# Shaping a minibinder for an archaeal cytidyltransferase-like protein

A phenylalanine on one of the target's strands lay at the heart of this binding site, with further strands, loops and helices around it. The target was an archaeal cytidyltransferase-like domain-containing protein, and its partner was a 65-residue minibinder.

Target sequence: MNEKGKILRDLRRSRVSLQPVSKVFPFSFKNVICGGTFDMLHEGHRFFLGKSITYAKENLTIGVTSDRYVSKFKKVKTQPYIVRAYNVRRFVRKRALFKNINIKIIQINDFLGPLKSDRRKYLLIVTPDMVEKVVAINLLRRRSSLPEVYAVFIPFLKNSTGKRFSSTRIRLLEKVGGAGGI

Starting binder: MFFPSLAISVKKGKKKAPKFPKNFKKGKLSEEAKEVIREILETLKKSGKPQYNPLIEQLEELLKQ

Predicted structure:
């Protein structure tokens, strides 16, 4: 049996309860985790965070990338970590006002954050571009005898012109004096 | 909007943790990631639910890289 056949068999033997897509209603999960840079918090970020709150039953951990991590691959200046984390905290406290969950915002220096060693079972909230990283996370967790994460994929929200919300675009529009960006 | 949950099964008792990918310069998805995307797409498309169309579209874009 070749590698492809092994991968397909492993997917079919998944211990994860894959809810039938036609029956999927948002379920709640004890420990939910998500992460991002959250630069110039916009509607795409708010959609993503709102969904993360919806899935959390007891605990929501939100990783916000450090300034050091961001500087490795962004040519455009981002808001400092403290600003980005403050904006996230302010939003999620409002959104989760009547939901009895513990929200913890942490600084992360890589895409793993606490997932490299935390022994809890997590529901990880991601965007579609994170598929490669989800595979890597679960490979590491499997080899470290940690429970693999479940993953929920949240599409990027698009504006009226069919384009994704983007902090880079918002920042560029503000430089030319426009209050554009959504 | 409702999203499917997906997890990748684990084979017990395997080798040491793999070396993590460095910062990728290639930008290409691994064959493992592409296969995961295809399985997600199959599940989403079988549902017939239009609320998944944005996710389906974005996953298909990733496969075209």
């Amino acid at each position: 049996m070749n590698e492809k056949g092994k991968i397909l068999r492993d997917l079919r033997r998944s211990r994860v309860s894959l809810q039938p897509v036609s029956k999927v209603f948002p379920f709640s999960f004890k420990n939910v985790i998500c992460g991002g840079t959250f630069d110039m918090l916009h509607e795409g970020h708010r959609f993503f965070l709102g969904k993360s709150i919806t899935y959390a039953k007891e605990n929501l951990t939100i990783g916000v990338t450090s300034d050091r991590y961001v500087s490795k691959f962004k040519k455009v200046k981002t808001q400092p970590y403290i600003v980005r984390a403050y904006n996230v905290r302010r939003f999620v406290r409002k959104r989760a006002l009547f939901k009895n969950i513990n929200i913890k915002i942490i600084q992360i220096n890589d895409f793993l954050g606490p997932l490299k060693s935390d022994r809890r079972k997590y529901l990880l909230i991601v965007t579609p571009d994170m598929v490669e990283k989800v595979v890597a996370i679960n490979l590491l967790r499997r080899r470290s005898s940690l429970p693999e994460v479940y993953a929920v994929f949240i599409p990027f929200l698009k504006n009226s012109t069919g384009k994704r919300f983007s902090s880079t675009r918002i920042r560029l529009l503000e430089k030319v004096g426009g209050a554009g960006g959504i | 909007m409702f999203f499917p949950s997906l997890a990748i099964s684990v084979k017990k008792g395997k080798k040491k943790a793999p070396k993590f990918p460095k910062n990728f310069k290639k930008g290409k998805l691994s064959e493992e990631a592409k296969e995961v995307i295809r399985e997600i797409l199959e599940t989403l498309k079988k549902s017939g639910k239009p609320q998944y169309n944005p996710l389906i579209e974005q996953l298909e874009e990733l496969l075209k890289q």

That phenylalanine, target Phe153, met Ile40 and Leu55 from the binder's two helices, while the binder's first strand ran past target Leu18 and Tyr150. All structures and binding effects described here were computed, and none is an experimental finding. Each mutant was made from, and compared with, the best design so far, called the incumbent. Substitutions always refer to the binder.

## 1. Ile8Thr/Lys15Trp/Phe24Trp/Glu61Leu

Predicted affinity fell with these four substitutions. Binder Ile8, Lys15 and Phe24 had only grazed target Asn138, Arg143 and Glu132, respectively, and Glu61 had no steady partner. The mutant could not be placed reliably, and those sparse contacts did not identify a cause.

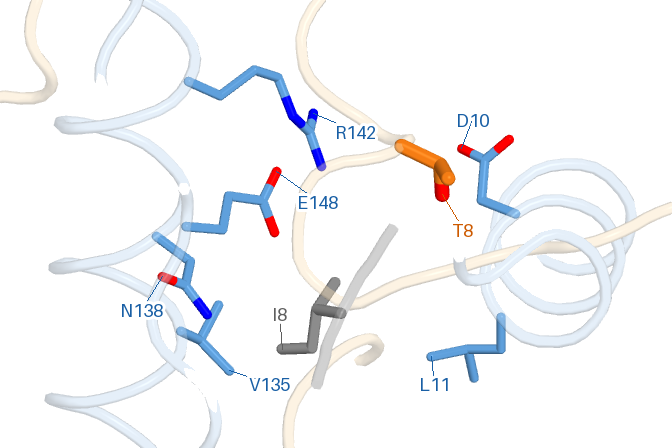
Ile8Thr is overlaid on the earlier pose near target Val135 and Asn138, with the old side chain gray, the new one orange and target residues blue. Dashes in these pictures mark polar contacts in a single prediction; the description keeps to bonds found in a majority of the models.

## 2. Phe3Leu/Leu29Pro

This pair left predicted affinity about the same, and the starting design remained the incumbent. Binder Phe3 had rested against target Phe47, Lys51 and Pro155, whereas the smaller leucine only brushed Lys51 and Tyr55. Binder position 29 stayed marginal. A new contact between binder Lys11 and target Arg15 may have offset some of the lost packing.

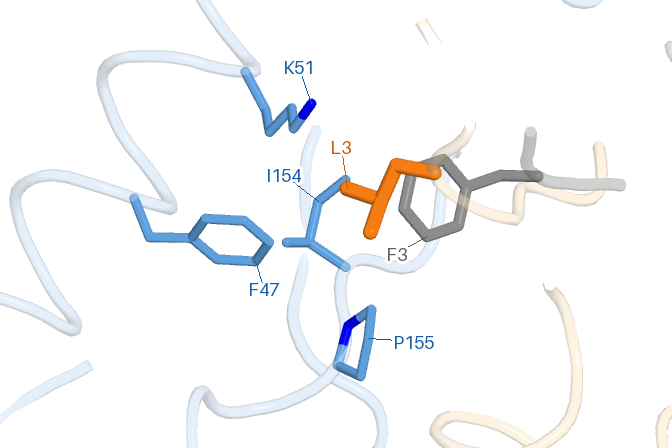
Phe3Leu is shown in the new pose with target Phe47, Lys51, Ile154 and Pro155.

## 3. Ala33Arg

Ala33Arg was expected to reduce affinity. The alanine, in the binder's first helix, had packed against target Glu132. Arginine might seem a natural partner for glutamate, but no dependable pose emerged. Its long, charged side chain may have fitted poorly beside target Val131 and Val135.

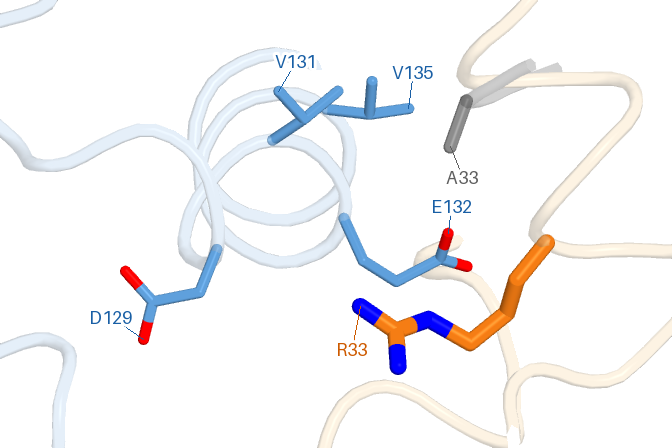
Ala33Arg is overlaid on the earlier pose beside target Val131, Glu132 and Val135.

## 4. Val10Leu/Leu55Gln

The double mutant was predicted to bind much more weakly, and its placement was uncertain. Binder Val10 had hydrogen-bonded through its backbone to target Glu148, while Leu55 had lain against target Pro128, Phe153 and Pro155. A polar amide would be a poor match for those three nonpolar rings, although the change at position 10 could also have contributed.

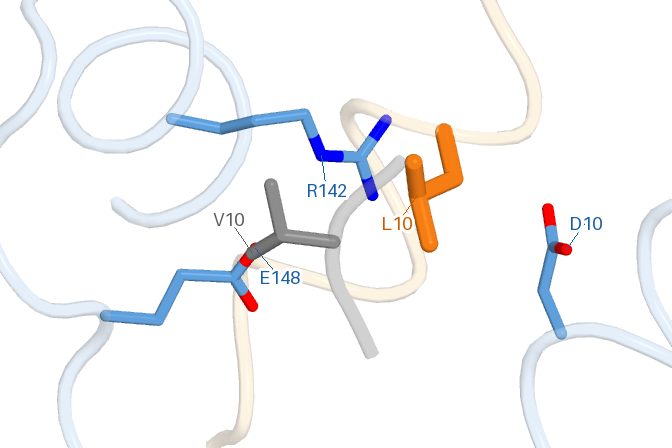
Val10Leu is overlaid on the earlier pose near target Asp10, Arg142 and Glu148.

## 5. Pro4Asn/Leu55Lys

Predicted affinity fell with this pair, which gave no trustworthy pose. Binder Pro4 had made only glancing contact with target Val152 and Phe153. Lysine at binder position 55 would bring a charge to the nonpolar patch that leucine had covered. Both polar replacements thus suggested a preference for a hydrophobic residue, though neither was tested alone.

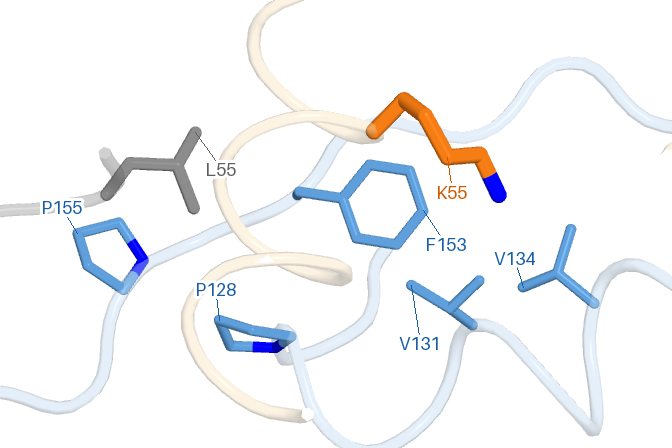
Leu55Lys is overlaid on the earlier pose among target Pro128, Phe153 and Pro155.

## 6. Leu59Val

Leu59Val was expected to reduce affinity sharply. The leucine, in the binder's second helix, had only skimmed target Pro128 and Val131, so its contacts did not explain the loss or the uncertain pose. Valine is shorter and less favorable in helices, and may have disturbed the binder's own fold.

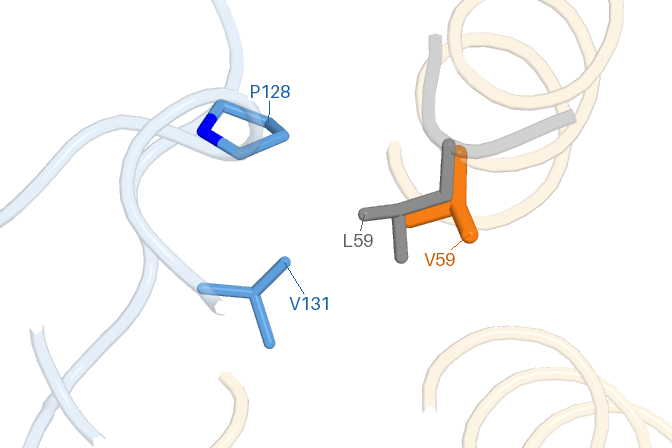
Leu59Val is shown with target Pro128 and Val131.

## 7. Ala7Lys

With Ala7Lys, predicted affinity rose greatly, and the mutant became the incumbent. Like the alanine, this lysine on the binder's first strand packed against target Tyr150. It could also reach target Glu148, with which it formed a salt bridge in later modelling of this lineage. A long hydrocarbon stem with a positive tip plausibly suited an aromatic ring next to an acid. Nearby, binder Phe2 moved from target Phe25 to Tyr55, and the backbone of binder Phe3 gained a hydrogen bond to that tyrosine.

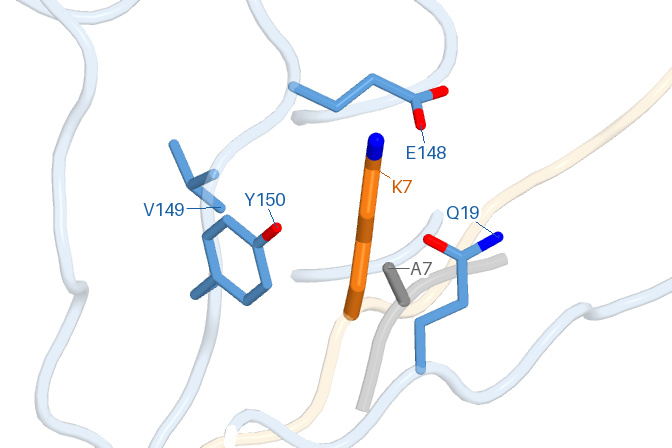
Ala7Lys is shown in the new pose with target Gln19, Glu148 and Tyr150.

## 8. Pro4Val/Ile37Val

These two valines lowered predicted affinity steeply. Binder position 4 remained peripheral, and Val37 still met target Val131 as isoleucine had. However, the binder's first three residues lost hydrogen bonds to target Lys51 and Tyr55, along with packing on Tyr55. Proline may have held that loop in shape, but the shorter side chain at position 37 could have shared the blame.

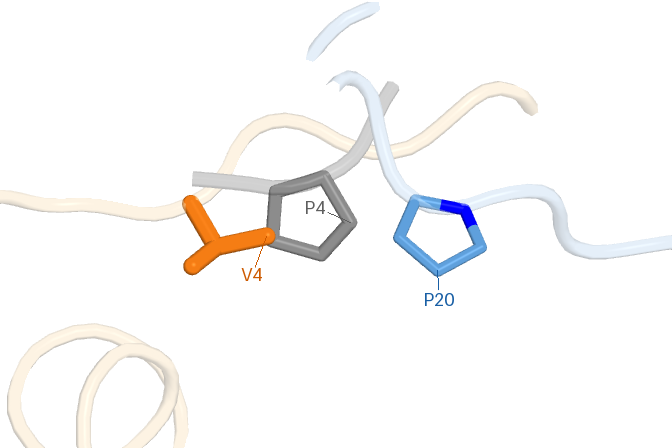
Pro4Val is shown in the new pose near target Pro20.

## 9. Lys11His/Leu62Tyr

This mutant was predicted to bind more weakly. Binder Lys11 had packed against target Arg15 and paired with its backbone, whereas histidine touched it only lightly. Binder Tyr62 kept the leucine's contact with target Pro128 and added Asp129. The lost backbone bond at the end of the binder's strand offered a plausible, though unisolated, explanation.

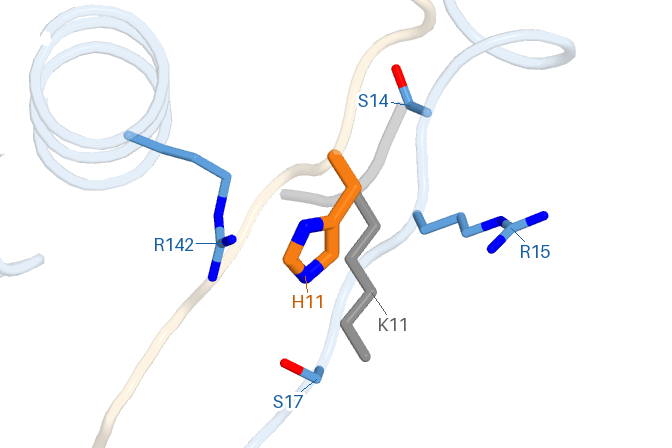
Lys11His is shown with target Ser14, Arg15, Ser17 and Arg142.

## 10. Phe3Ile/Leu29Val

A large fall in predicted affinity followed these substitutions. Binder Phe3 had packed on target Ile154 and Pro155 and hydrogen-bonded through its backbone to Tyr55. Isoleucine lay against Val152 and Phe153 instead, and binder Phe2 also lost target Tyr55. Binder Val29 had no steady contact. Leucine had been tolerated at position 3 earlier, so isoleucine's branching near the backbone, or the loop's newer arrangement, may have mattered more than the missing ring.

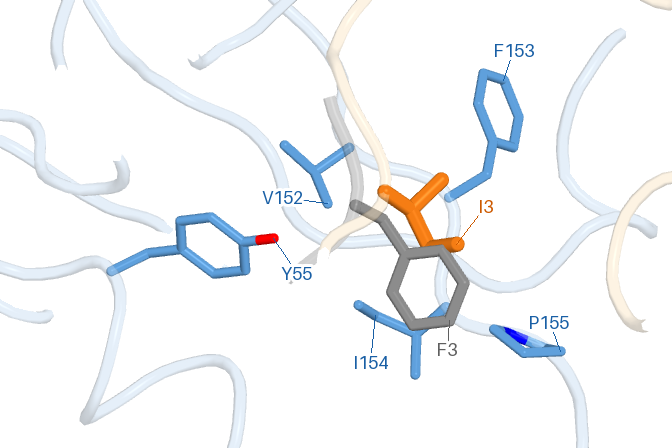
Phe3Ile is shown with target Tyr55, Val152, Phe153, Ile154 and Pro155.

## 11. Ala33Ile/Thr43Tyr

This pair was expected to enhance affinity, and both substitutions passed into the new incumbent. Binder Ile33 retained the alanine's contact with target Glu132 and extended to Val135, adding nonpolar packing without arginine's charge. Binder Thr43 had grazed target Leu18, and the tyrosine found no steady partner here. The contacts pointed toward Ile33, but the two were not separated.

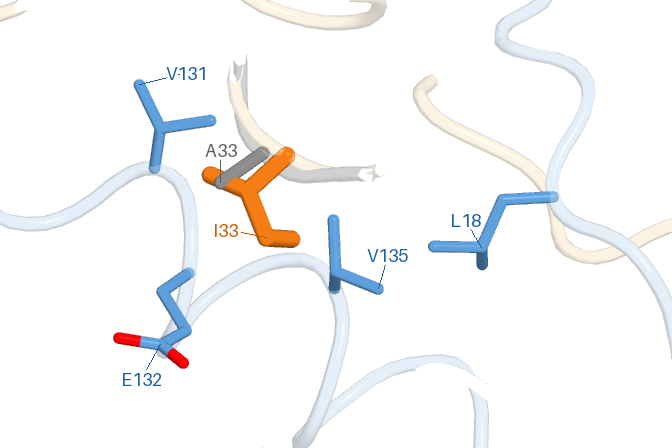
Ala33Ile is shown in the new pose with target Val131, Glu132 and Val135.

## 12. Lys7Glu

Predicted affinity dropped sharply with Lys7Glu. The lysine had packed on target Glu148 and Tyr150 and formed a salt bridge with the former. Glutamate kept only the tyrosine contact. The pose shifted, and binder Leu6 lost its backbone bond to target Ala151. Repulsion between the two acids was the likely cause, supporting a role for positive charge at this position.

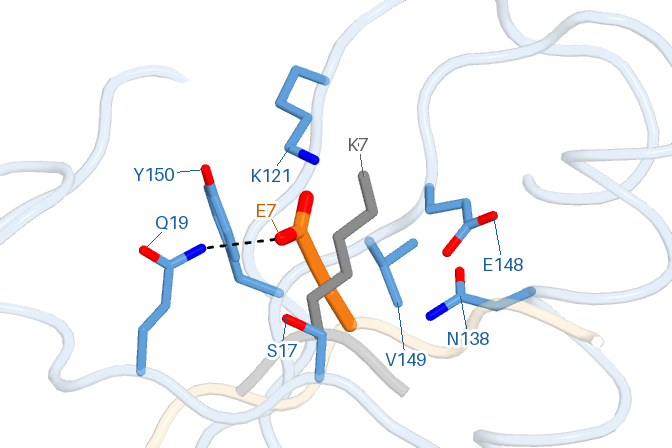
Lys7Glu is shown in the new pose with target Gln19, Glu148 and Tyr150.

## 13. Met1Gln/Ser5Ala/Lys15Glu/Phe24Asp

The quadruple mutant was predicted to bind more tightly and replaced the incumbent. Binder Ser5 had touched target Phe29. In a shifted pose, alanine kept that contact, packed against target Val21 and paired with its backbone, as might suit a small nonpolar residue. Binder Lys7 also gained a hydrogen bond to target Gln19.

Binder Gln1 preserved the backbone bond to target Lys51, Glu15 remained peripheral, and Asp24 gave up the phenylalanine's contacts with target Leu8, Glu132 and Lys133. No single substitution could be credited.

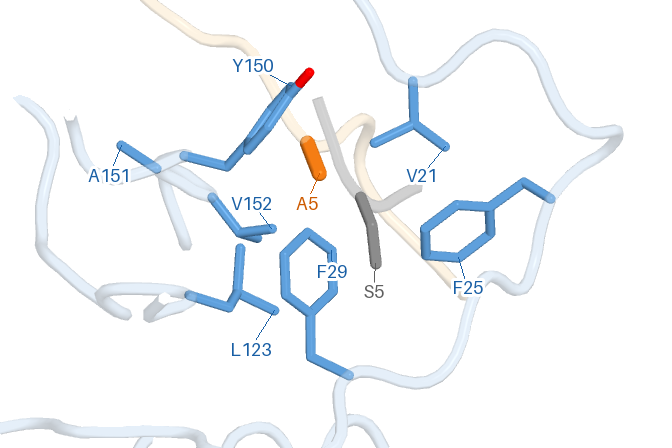
Ser5Ala is shown with target Val21, Phe25, Phe29 and Tyr150.

## 14. Leu6Tyr/Lys7Val/Val10Phe/Ile33Ser

Together, these substitutions were expected to reduce affinity greatly. Binder Tyr6 kept the leucine's contacts, and Phe10 spread beyond target Val135 to Asp10, Leu11, Ser14 and Leu139. Binder Val7, however, lost the lysine's side-chain contacts with target Gln19 and Glu148, while Ser33 let go of target Glu132 and Val135. The pose shifted, and the added aromatic bulk apparently did not compensate.

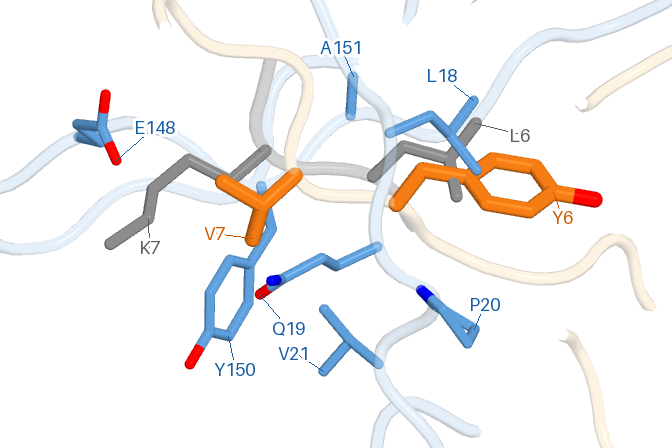
Lys7Val and Leu6Tyr are shown with target Leu18, Gln19, Pro20, Glu148 and Tyr150.

## 15. Pro18Trp

Predicted affinity held roughly steady with Pro18Trp, so the incumbent was kept. In this binder loop, proline had rested on target Ala136, whereas tryptophan reached Val16, Val135 and Leu139. Binder Ile33 meanwhile lost target Val135, suggesting that the large ring redistributed packing more than it added any.

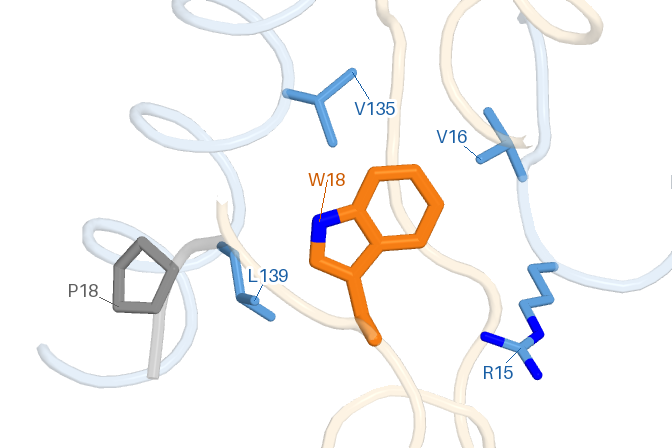
Pro18Trp is shown in the new pose with target Val16, Val135 and Leu139.

## 16. Ala5Pro

Ala5Pro was predicted to bind about as tightly as the incumbent and was not carried forward. Proline preserved the backbone bond to target Val21 and the packing on Val21 and Phe29, and added Phe27, Leu123, Tyr150 and Val152. The nonpolar pocket accommodated it, but losses elsewhere, including binder Ile33 against target Val135, may have cancelled any benefit.

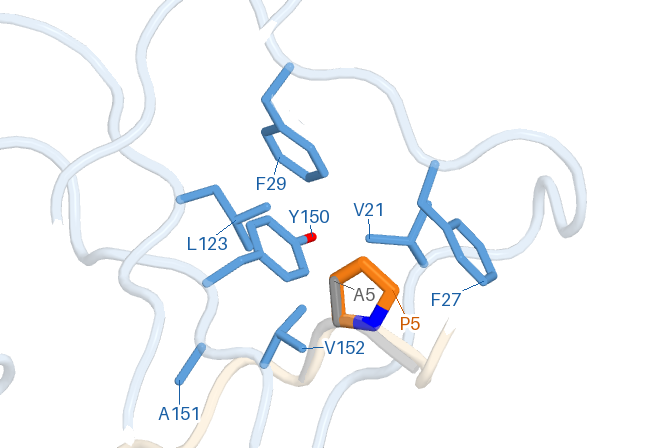
Ala5Pro is shown among target Val21, Phe27, Phe29, Leu123, Tyr150 and Val152.

## 17. Phe2Trp/Lys7Leu/Ile8Asn/Glu39Ser

Predicted affinity fell heavily for this mutant, whose pose remained unresolved. Binder Phe2 had fitted among target Phe25, Pro26, Thr54 and Tyr55, Ile8 against target Leu18 and Phe153, and Glu39 against target Val16. Leucine would remove the positive charge at binder position 7, and asparagine would put a polar group on a hydrophobic surface. Either could have hurt, as could the other two changes.

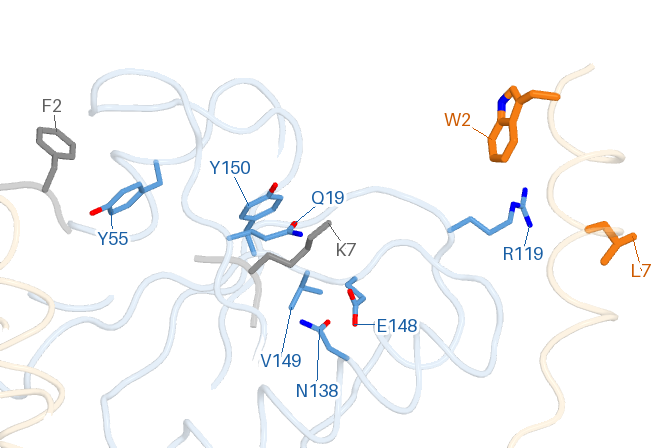
Lys7Leu and Phe2Trp are overlaid on the earlier pose with target Gln19, Tyr55, Glu148 and Tyr150.

## The final design and what the target favors

The best design was mutant 13, which carried Met1Gln/Ser5Ala/Ala7Lys/Lys15Glu/Phe24Asp/Ala33Ile/Thr43Tyr. It was predicted to bind far more tightly than the starting binder, and its interface was modelled with confidence.

Final binder: QFFPALKISVKKGKEKAPKFPKNDKKGKLSEEIKEVIREILEYLKKSGKPQYNPLIEQLEELLKQ

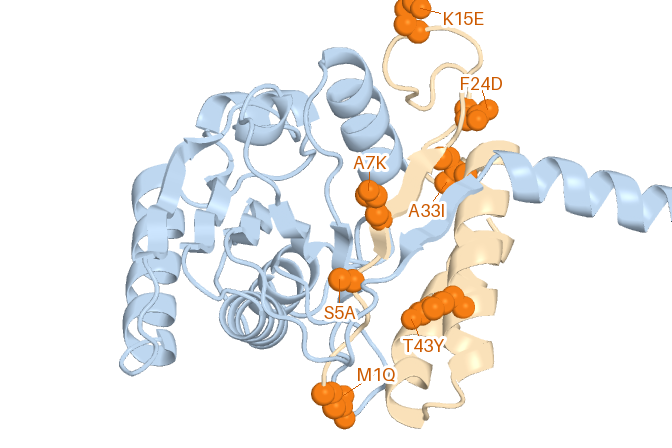
The final complex shows the target in pale blue and the binder in pale orange, with side chains that differ from the start as orange spheres.

The predictions favored an extended binder segment whose residues 5, 7, 9 and 11 paired with the backbones of target Val21, Gln19, Ser17 and Arg15, while binder Leu6 paired with target Ala151. The clearest side-chain preference was for lysine at binder position 7, beside target Gln19, Glu148 and Tyr150. Alanine or proline suited binder position 5, and binder Phe2 and Phe3 held the loop against target Tyr55 and Pro155.

Hydrophobic side chains carried much of the rest. Binder Ile8, Ile40 and Leu55 surrounded target Phe153, binder Ile33, Val36 and Ile37 covered target Val131 and Val135, and binder Leu59 lay against target Pro128.

The predictions argued against glutamate at binder position 7, arginine at 33 and valine at 59. Less directly, through combined substitutions, they disfavored polar residues at 55 and changes that loosened the N-terminal loop or the backbone pairing. Extra bulk at positions 5 and 18 brought new contacts but no predicted gain in affinity.